The target is a DUF3168 domain-containing protein from an unclassified Arthrobacter.

Target sequence: MSDALVFPSSRAGLFALIDGTVHEGEPVTACYHLQVDSSASLQGPFPLVHIHGRGGTQGFIDRVERRTIDVYAEGEKAERVLQSITAFICGANIDTPAGFFDSITCDGTPEETDYPSDTLNQATATFMITARPIN

Starting nanobody, numbered sequentially along the chain: DVQLQASGGGSVQAGGSLRLSCVASQNVSGFYSLGWYRQVPGSQRERVALIFKKELSYAGSVEGRFTISRDNAKNSIYLQMNNLKPEDSAVYYCRARGYNDYWGQGTQVTVSS

Here is the predicted structure of the unmutated complex.
Amino acid sequence: MSDALVFPSSRAGLFALIDGTVHEGEPVTACYHLQVDSSASLQGPFPLVHIHGRGGTQGFIDRVERRTIDVYAEGEKAERVLQSITAFICGANIDTPAGFFDSITCDGTPEETDYPSDTLNQATATFMITARPIN
Amino acid sequence: DVQLQASGGGSVQAGGSLRLSCVASQNVSGFYSLGWYRQVPGSQRERVALIFKKELSYAGSVEGRFTISRDNAKNSIYLQMNNLKPEDSAVYYCRARGYNDYWGQGTQVTVSS
């Protein structure tokens, strides 16, 4: 018998839900890690969706993980794409290739944040993902 | 609102085959998840087969025996069930999920030994 509960990866679940989907007329690219090009500028393609974050709670039977999603894109597109992604992924009883999640909820309204770039804006939102163990 | 109509259930002897159909009232191309679930009275509904975007997945108990497919022109998803066992007896529900989450009304499958 295993001593530890195993939970589906919320990061992989979010990636599976988001990567390659179309929002505001644009296919988005998901990533776990930001990369820069030879000029030290954030590498695309854009809109770029960065899935990261940490924290949450673990009960005996379930885990609630907190994940942050940042969108990088030109102008108002960053916020509008994130708003579309939020509407697309949030809900209950979500099956993904990475596993089943009881719920995904947005912890606050998506909003644009300061980003030091002449061409790109950043929008950010935090999500709470609830899952049960897979074992 | 999308309506899902499941059909194709029935009674069959162990080792037999059935094909379930689920017809949507509207285009299913906008859904990221299409699937079949089943439920035995007194138990929770369990995933049987799923088309997630373009990726197919199956419950371990049916892998190799069941095949999910779709026909976008007919707004339909199918479940081909081969080598049926008494343990496969259940009400089978189709599901389409995107921005909204829709379920069919269910179709009974009964497999006798």

All structures and outcomes here are computed predictions, and none has been measured at the bench.

## Variant 1: positions 52 and 53

With Phe52Asn and Lys53Ile in CDR2, the nanobody is predicted to bind more weakly than the starting design, which remains the baseline. Phe52 lies across the target's Ala16, Leu17 and Asp95 to Pro97, while Lys53 hydrogen-bonds to the target backbone at Ala16, Leu17 and Asp19. The variant cannot be placed reliably. Asparagine offers little nonpolar surface and an isoleucine side chain donates no hydrogen bonds, so either mutation could be responsible.

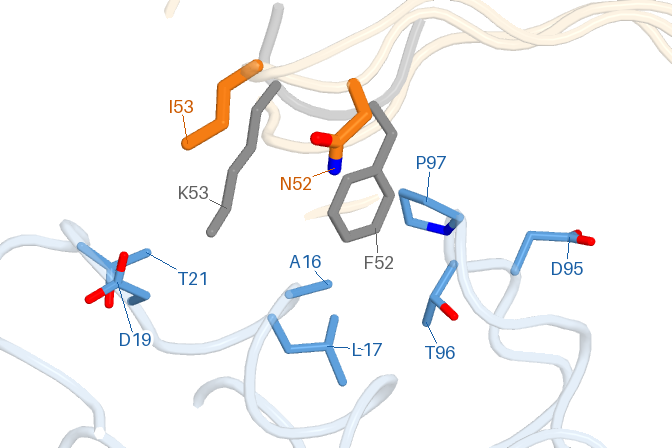
Phe52Asn and Lys53Ile overlaid on the baseline pose, with old side chains gray, new ones orange and target residues, including Leu17, Asp19 and Pro97, blue. The close-ups each come from a single predicted structure, whose polar contacts are dashed; the description keeps to bonds found in a majority of the models.

## Variant 2: positions 53 and 101

Lys53Asp with Asp101Leu underperforms the baseline in silico, and its binding mode is uncertain. Asp101, in CDR3, only grazes the target's Ala92, so I suspect position 53: a carboxylate cannot replace lysine as a donor to backbone carbonyls, and may be repelled by the target's Asp19.

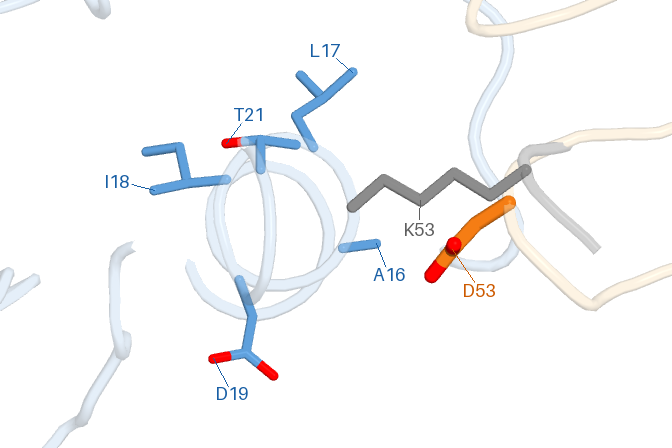
Lys53Asp overlaid on the baseline pose, beside target residues Ala16 to Asp19.

## Variant 3: position 52

Phe52Glu alone is predicted to bind more weakly. No dependable complex emerges, but the likely cost is trading a ring that covers the target's Ala16, Leu17 and Pro97 for a negative charge close to its Asp95.

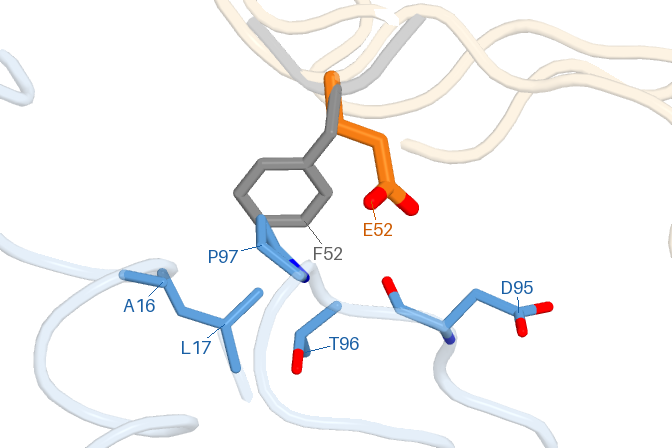
Phe52Glu superimposed on the baseline pose, with the target's Leu17, Asp95 and Pro97.

## Variant 4: position 57

Ser57Ile, in CDR2, outperforms the starting design in silico and becomes the baseline. The serine has no consistent partner, whereas isoleucine rests against Pro97 in a target loop. Covering more of that nonpolar ring plausibly extends the hydrophobic patch around the nanobody's Phe52.

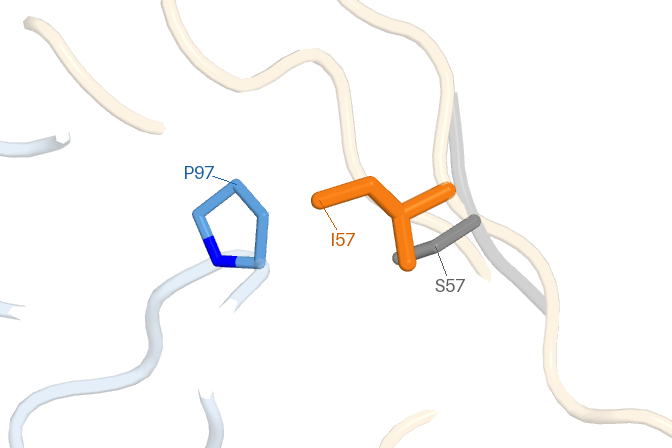
Ser57Ile beside the target's Pro97.

## Variant 5: positions 52 and 95

Combining Phe52Leu with Arg95Thr gives much weaker predicted binding than the new baseline. Arg95, in CDR3, forms a salt bridge with the target's Asp95 and a hydrogen bond to its Asn93 backbone. Threonine has neither the charge nor the reach for that role. The Phe52 ring goes too, however, and the variant has no trustworthy pose, so the effects cannot be separated.

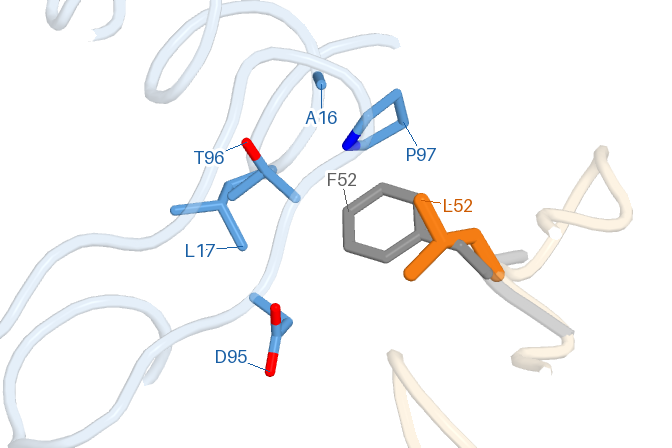
Phe52Leu placed on the baseline pose, near the target's Ala16, Leu17 and Pro97.

## Variant 6: positions 32 and 52

Tyr32Asp plus Phe52Gly underperforms by a wide margin in silico. In the baseline, Tyr32 of CDR1 leans on Leu17 and Phe88, both in target helices, and Phe52 also covers that leucine. Removing both rings probably strips away much of the nonpolar interface, though the variant's position on the target is unresolved.

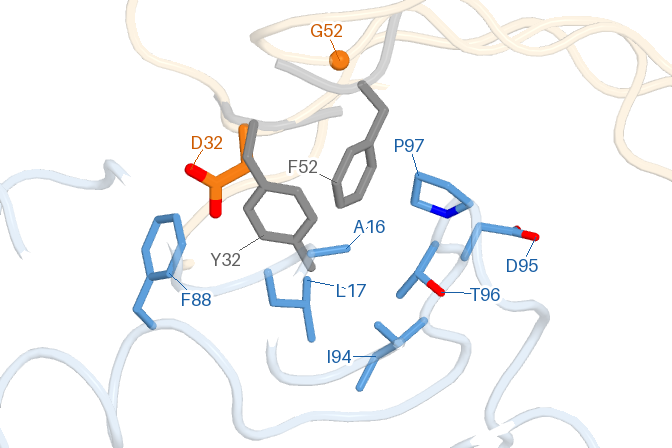
Tyr32Asp and Phe52Gly overlaid on the baseline pose, with the target's Leu17, Phe88 and Pro97.

## Variant 7: position 97

Arg97Thr on its own is predicted to bind far more weakly. This CDR3 arginine hydrogen-bonds to the backbone of Ala92 and Asn93 in a target loop. Threonine is presumably too short to do so, and the nanobody no longer settles convincingly on the target.

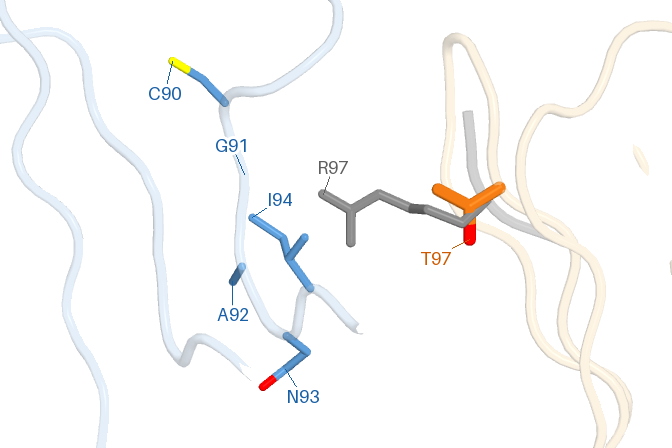
Arg97Thr set onto the baseline pose, alongside target residues Cys90 to Ile94.

## Variant 8: positions 54 and 99

Lys54Thr with Tyr99Phe is predicted to bind more tightly, and both join Ser57Ile in the baseline. Phe99, in CDR3, keeps the tyrosine's contacts with the target's Ala87 and Phe88 but gives up a hydrogen bond to its Ser84, suggesting that the ring matters more than the hydroxyl. Position 54 has no lasting contact before or after. The contacts do not explain the gain, and neither mutation can claim it alone.

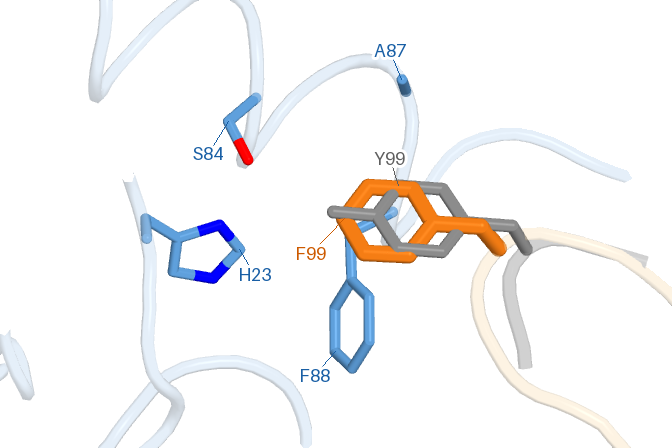
Tyr99Phe with the target's His23, Ser84, Ala87 and Phe88.

## Variant 9: positions 57, 99 and 100

Together, Ile57Val, Phe99Tyr and Asn100Gly underperform in silico, so the baseline stands. Val57 still meets the target's Pro97, and Tyr99 still meets its Ala87 and Phe88, without recovering the Ser84 hydrogen bond. Neither residue at position 100 engages the target steadily. A smaller side chain, an unpaired hydroxyl or a looser CDR3 might contribute, but the unchanged partners leave the cause open.

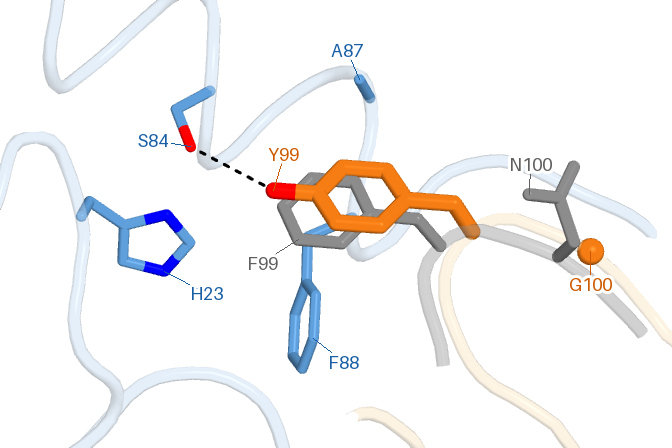
Phe99Tyr and Asn100Gly, shown with the target's Ser84, Ala87 and Phe88.

## Variant 10: positions 32 and 55

Tyr32Pro and Glu55Val weaken predicted binding sharply, leaving no credible docking arrangement. In the baseline, Tyr32 covers the target's Leu17 and Phe88, and Glu55 of CDR2 touches its Pro97. Proline could both shrink the contact and distort CDR1, though the valine may share the blame.

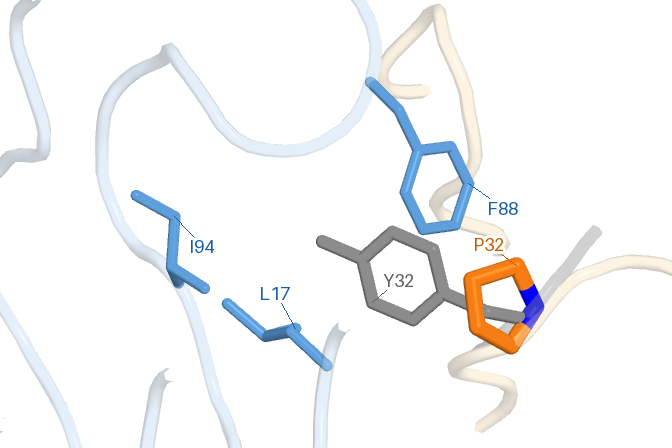
Tyr32Pro near the target's Leu17, Phe88 and Ile94.

## Variant 11: positions 32, 97 and 99

The triple mutation Tyr32Arg, Arg97Lys and Phe99Asn greatly underperforms in silico. Both rings that contact the target's Phe88 become polar side chains, and lysine, although still positive, may not reproduce arginine's hydrogen bonds to the target backbone at Ala92 and Asn93. With the complex poorly defined, any of the three could matter.

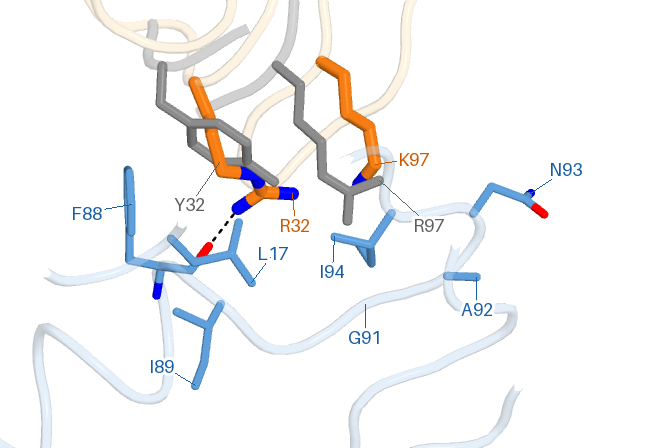
Tyr32Arg and Arg97Lys with the target's Leu17, Phe88, Ala92 and Asn93.

## Variant 12: positions 52 and 95

Paired with Arg95Ser, Phe52Leu is again predicted to bind much more weakly, and again the placement is doubtful. Like threonine, serine cannot form the salt bridge to the target's Asp95. Both Leu52 variants also lose Arg95, so neither tells us what leucine does by itself.

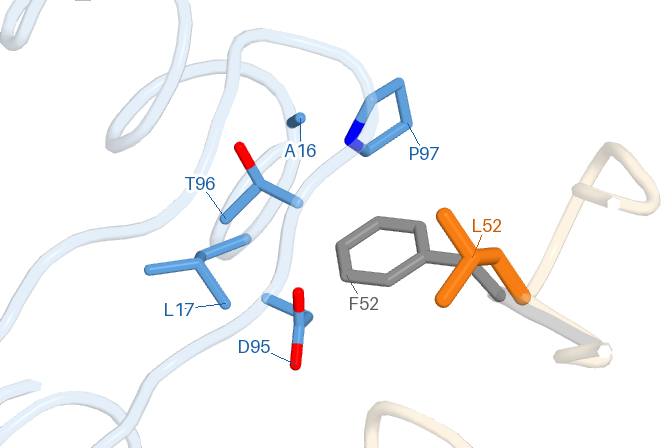
Phe52Leu overlaid on the baseline pose, beside the target's Leu17 and Asp95 to Pro97.

## Variant 13: position 52

Phe52Ile as a single mutation underperforms heavily in silico. There is no reliable geometry to inspect, but hydrophobicity alone seems insufficient. A flat ring may span the target's Ala16, Leu17, Thr96 and Pro97 in a way that a shorter, branched side chain cannot.

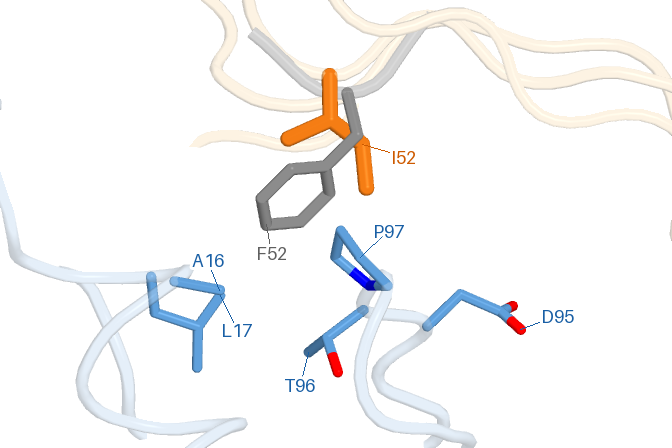
Phe52Ile superimposed on the baseline pose, with the target's Ala16, Leu17, Thr96 and Pro97.

## Variant 14: position 32

With Tyr32Trp, the nanobody is predicted to bind far more weakly, and variant 8 remains the baseline. Tryptophan is still aromatic, but its larger ring system may not fit where tyrosine meets the target's Leu17 and Phe88. The pose is too uncertain to confirm a clash.

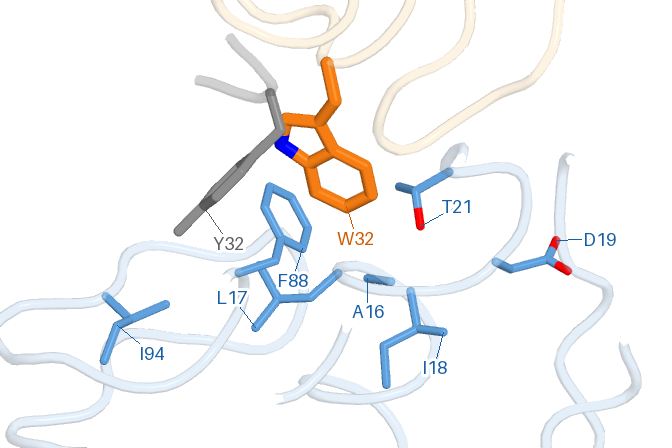
Tyr32Trp among target residues including Leu17, Phe88 and Ile94.

## Variant 15: positions 28, 30 and 32

Val28Ile, Gly30Ile and Tyr32Ile, all in CDR1, outperform the baseline in silico and are kept. Ile32 retains the contacts with the target's Leu17 and Phe88, while positions 28 and 30 still make no persistent contact. Meanwhile, the nanobody's Arg97 moves its hydrogen bonds from the target backbone at Ala92 and Asn93 to that at Phe88 and Ile89. A reshaped CDR1 may let the interface settle differently, but the credit belongs to the three as a set.

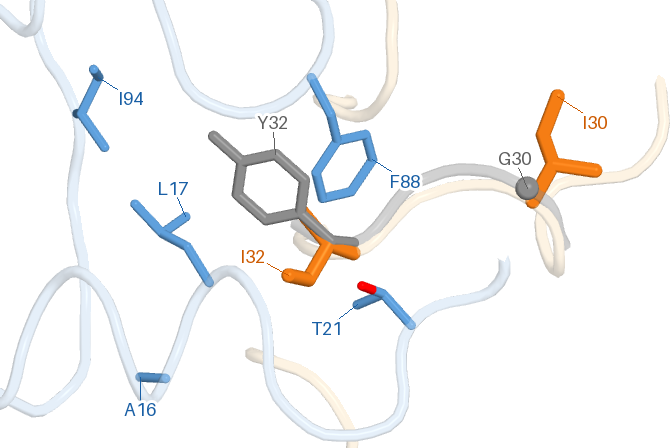
Tyr32Ile and Gly30Ile, shown with the target's Leu17, Phe88 and Ile94.

## What the predictions favor

Variant 15 is the best design overall and is predicted to bind far more tightly than the start. It carries Val28Ile, Gly30Ile, Tyr32Ile, Lys54Thr, Ser57Ile and Tyr99Phe.

Final nanobody: DVQLQASGGGSVQAGGSLRLSCVASQNISIFISLGWYRQVPGSQRERVALIFKTELIYAGSVEGRFTISRDNAKNSIYLQMNNLKPEDSAVYYCRARGFNDYWGQGTQVTVSS

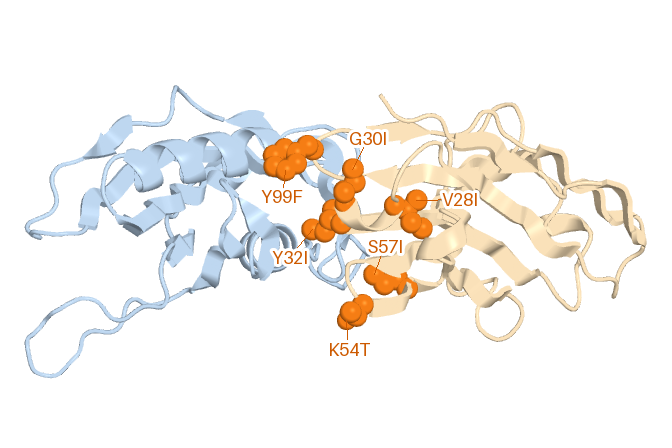
The whole final complex, with the target pale blue, the nanobody pale orange and side chains that differ from the start as orange spheres.

The predictions favor well-fitted nonpolar side chains over the target's Leu17, Phe88 and Pro97. On the nanobody, that means phenylalanine at 52 and isoleucine at 57, both supported by single mutations, plus isoleucine at 32 and phenylalanine at 99, whose gains come only in combinations.

Around these, the models favor long, positive hydrogen-bond donors: Lys53 for the target backbone at Ala16 and Asp19, Arg97 for its backbone at Phe88 and Ile89, and Arg95 for its Asn93 backbone and Asp95 carboxylate. In the final model that aspartate also takes a hydrogen bond from framework Tyr37 and a salt bridge from framework Arg47, neither tested by mutation.

The predictions most clearly disfavor glutamate or isoleucine at nanobody position 52, tryptophan at 32 and threonine at 97. Evidence from combined mutations also argues against charge or proline at 32, and against giving up Lys53 or Arg95.